# Shaping a minibinder for the PCI domain of COP9 signalosome subunit 4

Target, the PCI domain of *Caenorhabditis elegans* COP9 signalosome complex subunit 4: EAAQRYYELSATEQLPNSDKLTALGKAIVCVLLAKPGPQRSRLLTLIFKDERAPKCASFELIAKMYLTKVIHKDELEEFEHQLQDHQKADEHGESILKGVIQEHNITAISQLYINISFKTLGQLLGVDTEAAESMAGEMISSERLHGYIDQTNGILHFEDSNP

Starting minibinder, 78 residues: SEEERRLDAEAAAAWERLKQARSVEEIDAELERYLAGIPEEEYEPRIHILMWSMAAIGGPNERRIARRVQEFLAEKLQ

Structure prediction before any mutation:
Amino acid sequence: EAAQRYYELSATEQLPNSDKLTALGKAIVCVLLAKPGPQRSRLLTLIFKDERAPKCASFELIAKMYLTKVIHKDELEEFEHQLQDHQKADEHGESILKGVIQEHNITAISQLYINISFKTLGQLLGVDTEAAESMAGEMISSERLHGYIDQTNGILHFEDSNP
Amino acid sequence: SEEERRLDAEAAAAWERLKQARSVEEIDAELERYLAGIPEEEYEPRIHILMWSMAAIGGPNERRIARRVQEFLAEKLQ
């Protein structure tokens, strides 16, 4: 909801151009922190296709999210410097952005890999093996990721194995 | 970290050559060069550094190459 409101504000003709870009930048931050879903996808598309968006500092992250490309740790750290304190962590002290980006990176990996061990996935995401498995399991359970877990071998499979 | 930068640089260089590959044979030849002198137990981690580099770019060419890279690794580890 907040992202939609900032995007609408960015298009308001009565604002100076600098205020419009500030509102667009805030919309980008809200979209990046939002849970995946149809509304976020629609706003990602609107923002990515907005001709003003490349002027915003966080455009590269939006582009990678829209195009389903892996976001590297240094890119994430660069963006985190721009966040306000309440945007950096949830009520439990966990980084909101890191969690969203890690799930995005799992989705990007699913488009290139046939399968991957949770040991390797954890190394790529910067989390331990158990966290990687938990994240993948939650994503599969909520149908945000297509695949299945071979728990005996600790492998995440992205293609159906059923005959 | 100096080791991580070296490994990242080697993966980036291998990827630049892989982008030009037009056949499975050319991909395999680049992978043989990339893994040359590396102990077999290190093949998988080194291949994932390369795959991560490809994932940051994305796209149909990257997916085509990524599939062959994974098949190559599976064949080497048999």
């Amino acid at each position: 909801e907040a992202a939609q409101r900032y995007y609408e504000l960015s298009a308001t003709e009565q604002l100076p151009n600098s205020d419009k870009l500030t509102a667009l930048g805030k919309a980008i931050v809200c979209v990046l922190l939002a849970k995946p879903g149809p509304q976020r996808s629609r706003l990602l598309t609107l923002i990515f296709k907005d001709e003003r968006a490349p002027k915003c500092a966080s455009f590269e992250l939006i582009a990678k999210m829209y195009l389903t490309k892996v976001i590297h740790k240094d890119e994430l750290e660069e963006f985190e410097h721009q966040l306000q304190d309440h945007q950096k962590a949830d009520e439990h002290g966990e980084s909101i952005l890191k969690g969203v980006i890690q799930e995005h990176n799992i989705t990007a990996i699913s488009q290139l890999y046939i399968n991957i061990s949770f040991k390797t996935l954890g190394q790529l995401l910067g989390v331990d093996t158990e966290a990687a498995e938990s994240m993948a399991g939650e994503m599969i359970s909520s149908e945000r990721l297509h695949g299945y877990i071979d728990q005996t071998n600790g492998i995440l499979h992205f293609e159906d194995s059923n005959p | 970290s100096e080791e991580e930068r070296r490994l990242d640089a080697e993966a980036a260089a291998a990827w630049e050559r892989l982008k030009q590959a037009r056949s499975v044979e050319e991909i395999d030849a680049e992978l043989e060069r990339y893994l040359a002198g590396i102990p077999e137990e290190e093949y998988e981690p080194r291949i994932h550094i390369l795959m991560w580099s490809m994932a940051a770019i994305g796209g149909p060419n990257e997916r085509r190459i990524a599939r062959r890279v994974q098949e190559f690794l599976a064949e080497k580890l048999q």

The target site combines helical residues, including I109, L112, T120 and L124, with loop residues such as V70, H72, Y113 and I114. The binder's helix 3 reaches from target Y113 to the V70 loop, while its helix 4 lies against target L112 through I114.

All structures and binding effects here come from a computer model, not from measurement. Each design is built on the best so far, called the reference, and compared with it.

## Around target Y113 and I114

Design 1 makes R22→E, H48→N and A56→S. Binder H48 hydrogen-bonds to target Y113 and rests against it and T120, binder A56 skims the target's V70 region, and binder R22 has no lasting contact. How does the model respond?

Result: The design scores below the reference. Binder S56 hydrogen-bonds to target H72, and N48 keeps the bond to target Y113 but no longer packs against it. Losing the histidine ring may outweigh the added bond.

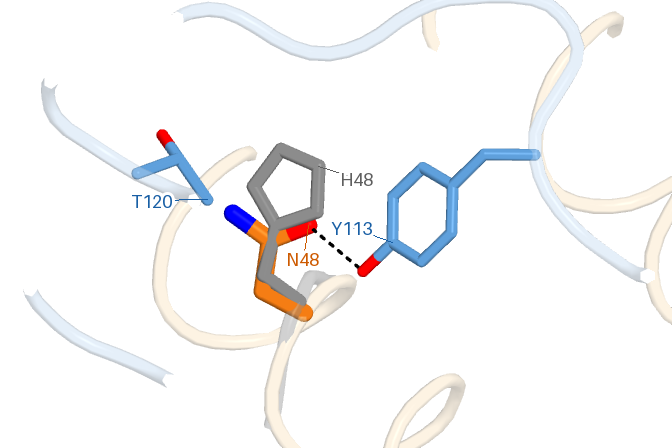
H48→N beside target Y113 and T120, with the old side chain gray, the new one orange and target residues blue. The close-ups each come from a single predicted structure, whose polar contacts are dashed; the text counts only contacts that most of the models share.

Design 2 pairs R67→K with Q70→S on helix 4. Binder R67 touches target I114 and forms a salt bridge with E159. Binder Q70 lies against target Y113 and I114 and hydrogen-bonds to the backbone of L112 and I114. What do shorter side chains do here?

Result: The modelled interface deteriorates sharply, and the binder has no reliable placement. Serine may be too short to reach the target backbone, though the lysine could also contribute.

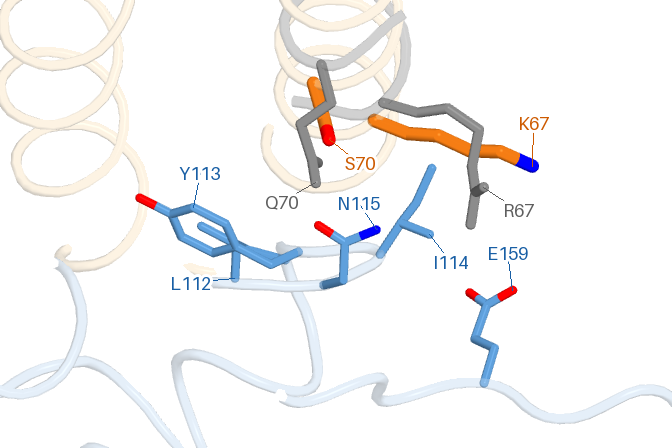
Q70→S and R67→K with target L112, Y113, I114, N115 and E159.

Design 3 combines E44→Q, H48→Y and R67→K. Binder E44 grazes target T120, H48 engages target Y113 and T120, and R67 meets target I114 and E159. Is binding more or less likely?

Result: Far less likely, by the model, which finds no dependable pose. Tyrosine may fit poorly in the histidine's place, but this design also shares R67→K with design 2.

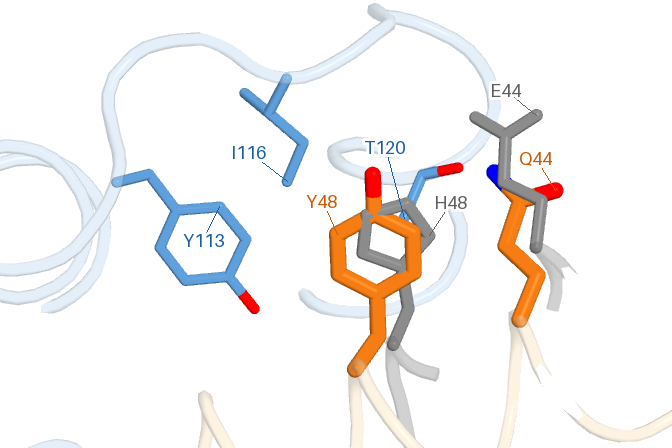
H48→Y and E44→Q with target Y113, I116 and T120.

Design 4 introduces M51→Q, R63→M and Q70→N. Binder M51 nestles against target L112 and Y113, R63 brushes target Q111, and Q70 bonds to the target backbone. What follows?

Result: The mutations are predicted to diminish binding greatly, leaving the pose uncertain. Plausibly, glutamine is too polar for methionine's hydrophobic contact, and asparagine lacks the reach needed at position 70.

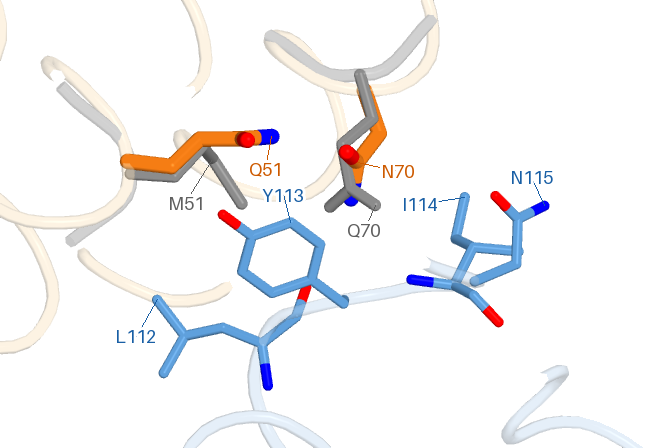
Q70→N and M51→Q, laid onto the reference pose, with target L112, Y113, I114 and N115.

## Binder position 62 and the surface around target L112

Design 5 makes E44→Q and E62→Y. These binder glutamates only graze target T120 and L112, respectively. Does replacing them matter?

Result: The modelled interface deteriorates. The binder shifts, with Y62 against target R5, and packing is lost between binder W52 and target H72, R67 and target I114, and Q70 and target Y113. The new aromatic contact may draw the binder away from its original seat.

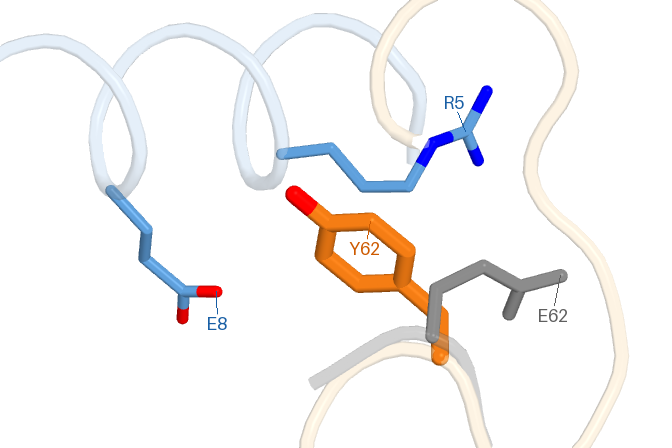
E62→Y with target R5 and E8, the old binder laid onto the new pose.

Design 6 carries H48→Y, M51→W and E62→V. Binder H48 and M51 both lean on target Y113, while M51 and, faintly, E62 touch target L112. How are larger rings received?

Result: The design scores far below the reference, with no trustworthy pose. Crowding around target Y113 is a possible cause.

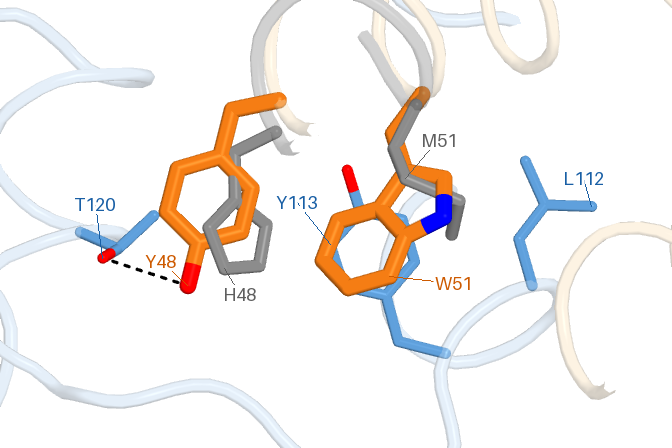
H48→Y and M51→W with target L112, Y113 and T120.

Design 7 brings A55→G, E62→A and R67→H. Binder A55 touches target V70 and shares a backbone hydrogen bond with it, E62 skims target L112, and R67 contacts target I114 and E159. Which way does the prediction move?

Result: The modelled interface improves, and this design replaces the starting one as the reference. Binder G55 keeps the backbone bond, and H67 stays against target I114 while trading the salt bridge for a hydrogen bond to the target's L112 backbone. Binder H48 now reaches target L124, and A56 meets target V70. Smaller side chains may let the helices settle closer, though no single mutation can be credited.

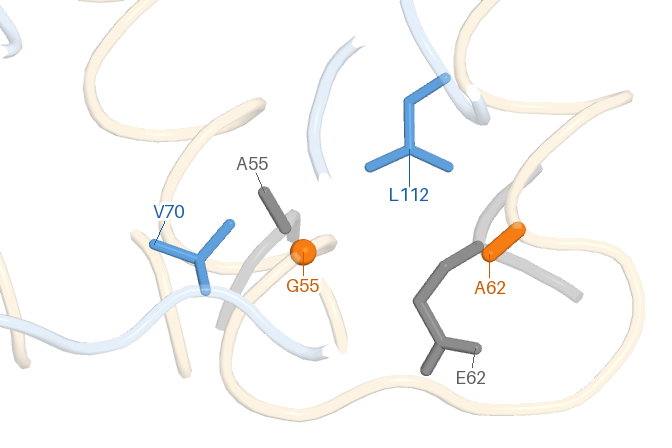
A55→G and E62→A with target V70 and L112.

## The target's V70 loop and the binder's helix 4

Design 8 makes E44→L, G55→R and Q70→Y. Binder E44 brushes target T120, G55 bonds to the backbone of target V70, and Q70 bonds to that of target L112 and I114. What is the effect?

Result: By the model, the design is much less likely to bind, and its placement is unresolved. Arginine may crowd the V70 loop, and tyrosine probably cannot reproduce the glutamine amide's hydrogen bonds.

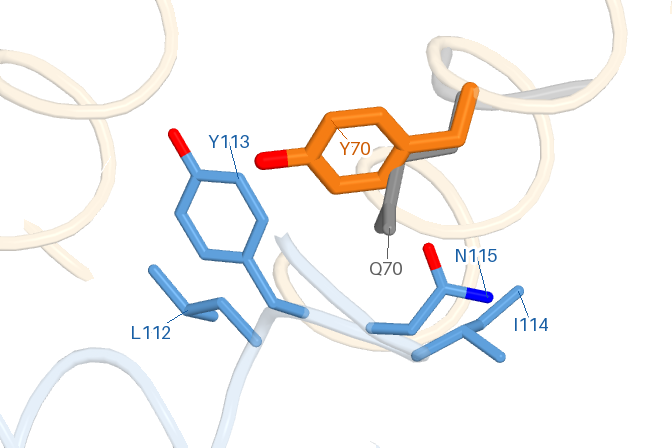
Q70→Y, laid onto the reference pose, with target L112, Y113, I114 and N115.

Design 9 combines H48→Q, M54→V and A56→E. Binder H48 contacts target Y113, T120 and L124, M54 grazes target L112, and A56 rests on target V70. How does it compare?

Result: It scores far below the reference, without a reliable pose. Possible costs are the missing ring at position 48 and a charge placed against the target's hydrophobic V70.

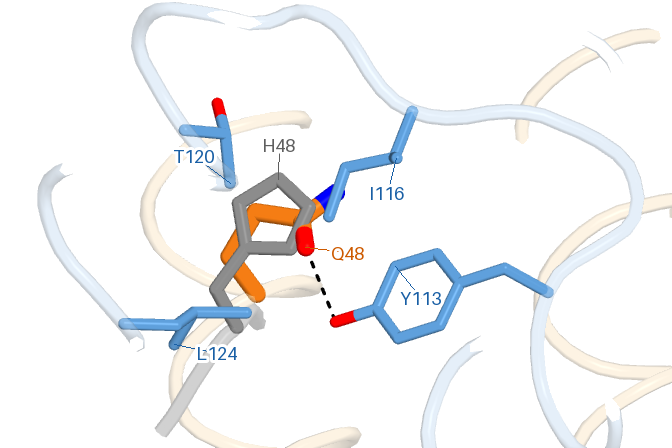
H48→Q with target Y113, I116, T120 and L124.

Design 10 introduces A56→V, R63→N and A66→Y. The binder alanines sit against target V70 and L112, respectively, and R63 hydrogen-bonds to the target's Q111 backbone. What does the model make of this?

Result: Predicted binding falls steeply, and no convincing pose emerges. The alanine sites may lack room for larger groups, or asparagine may miss the arginine's bond.

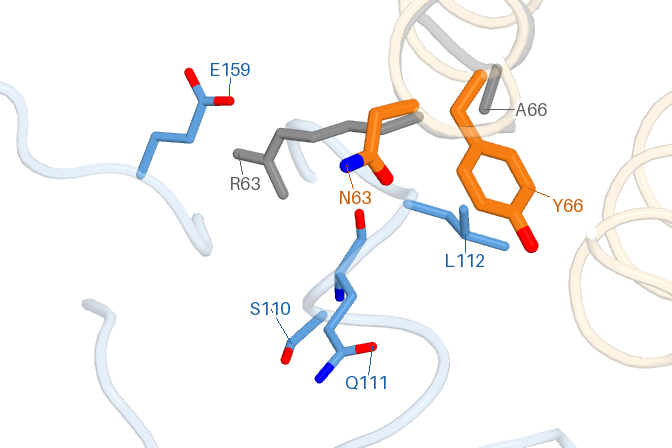
R63→N and A66→Y, laid onto the reference pose, with target S110, Q111, L112 and E159.

Design 11 makes R22→E, A36→G and A66→G. Binder R22 and A36 occupy loops with no persistent target contact, while A66 lies against target L112. What happens?

Result: The design scores above the reference, and all three mutations are carried forward. Binder G66 only grazes target L112, and H67 loses its bond to that residue's backbone. These contacts do not explain the gain.

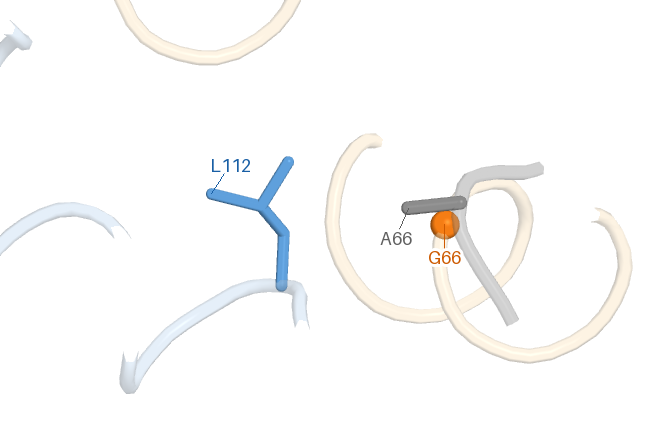
A66→G beside target L112.

Design 12 pairs W52→M with S53→E on helix 3. Binder W52 lies against target V70, N105, I109 and L124, whereas S53 has no regular target partner. How does the interface fare?

Result: The pair is predicted to boost binding and joins the reference. Binder M52 retains the contacts with target V70, I109 and L124, and E53 hydrogen-bonds to target H72. Binder A56 gains contact with target H72 and H67 with target Y113, although R63 loses a salt bridge to target E159. The flexible methionine, the new hydrogen bond or both could be responsible.

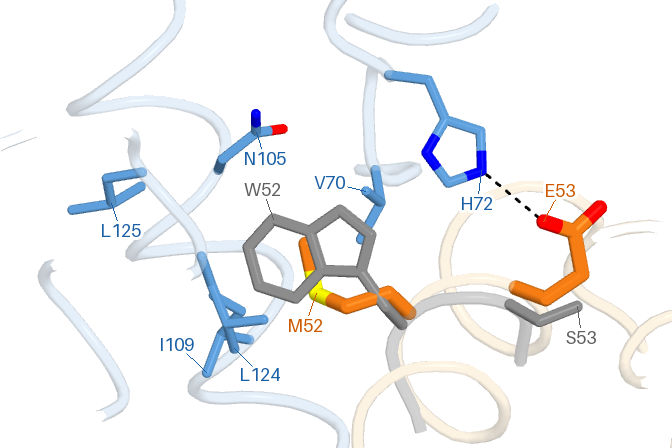
W52→M and S53→E with target V70, H72, N105, I109, L124 and L125.

Design 13 carries E40→R, A62→L and E71→R. Binder E40 has no stable contact, while A62 and E71 lightly touch target L112 and I114, respectively. Where does it score?

Result: About level with the reference, which is retained. Binder L62 and M54 now pack against target L112, and R71 against target I114. Extra contact here may add little, or be offset by other effects.

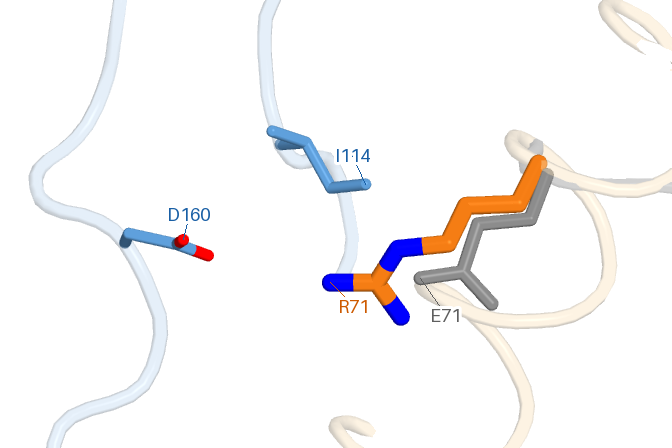
E71→R with target I114 and D160.

## Binder H48 and target Y113

Design 14 makes H48→Y and M51→L. Binder H48 hydrogen-bonds to target Y113 and touches it and T120, while M51 covers target L112 and Y113. What is predicted?

Result: The modelled interface deteriorates greatly. Binder Y48 contacts target Y113, I116 and T120 but lacks the hydrogen bond. Binder L51 loses target L112, and M52 loses target I109. The missing bond and thinner hydrophobic packing may both matter.

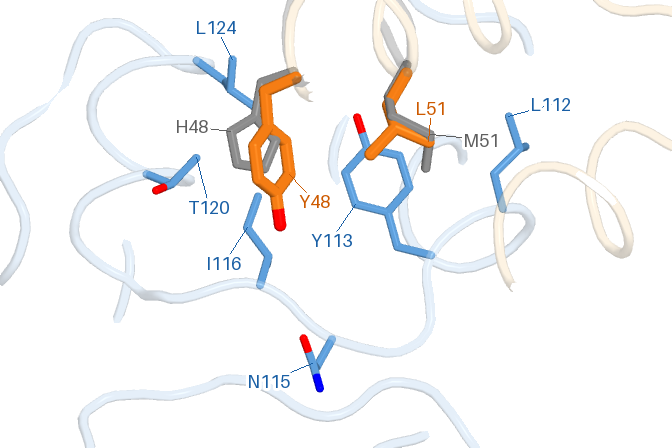
H48→Y and M51→L with target L112, Y113, N115, I116, T120 and L124.

Design 15 combines D8→Y with H48→M. Binder D8, on helix 1, just reaches target H72, and H48 engages target Y113 and T120. How do more hydrophobic replacements perform?

Result: The design is less likely to bind, by the model. Binder Y8 rests on target H72 and M48 on target T120 and L124, but position 48 loses its hold on target Y113, which is probably the greater effect.

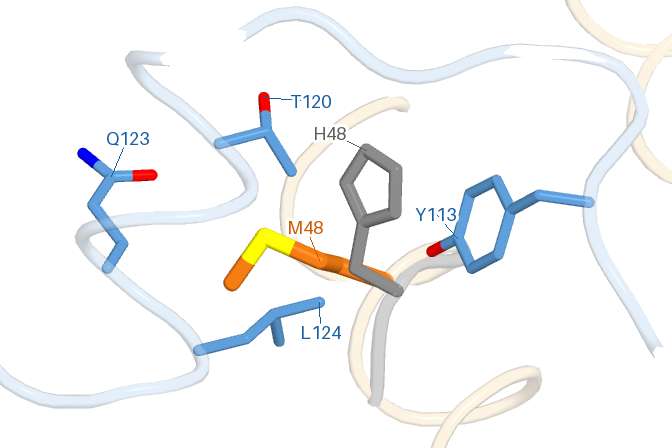
H48→M with target Y113, T120, Q123 and L124.

## The whole interface

Design 12 is the best overall, scoring far above the start with a confidently predicted interface. It carries R22→E, A36→G, W52→M, S53→E, A55→G, E62→A, A66→G and R67→H.

Its sequence: SEEERRLDAEAAAAWERLKQAESVEEIDAELERYLGGIPEEEYEPRIHILMMEMGAIGGPNARRIGHRVQEFLAEKLQ

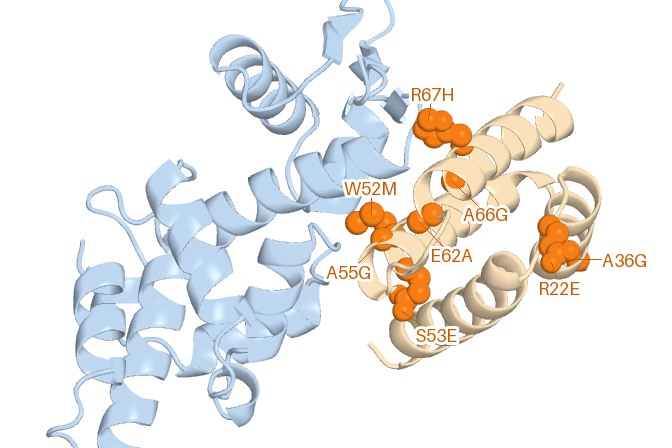
The final complex, with the target pale blue, the binder pale orange and side chains that differ from the start as orange spheres.

The predictions favor a binder that surrounds target Y113. Histidine at binder position 48 supplies both packing and a hydrogen bond, methionine at 51 covers target L112 and Y113, and glutamine at 70 bonds to the backbone of target I114 and N115. Histidine at 67 adds packing against target Y113 and I114.

Toward the target's V70 loop, the favored binder has a hydrophobic methionine at 52 and a glutamate at 53 that bonds to target H72. Its G55 and I57 make hydrogen bonds through their backbones to target V70 and K69, and positions 55, 56 and 66 stay small.

The predictions argue against bulk at those small positions, tyrosine at 62, and replacing binder H48, M51 or Q70. Because mutations always come in groups here, each preference is an inference, and added contacts alone do not guarantee better predicted binding.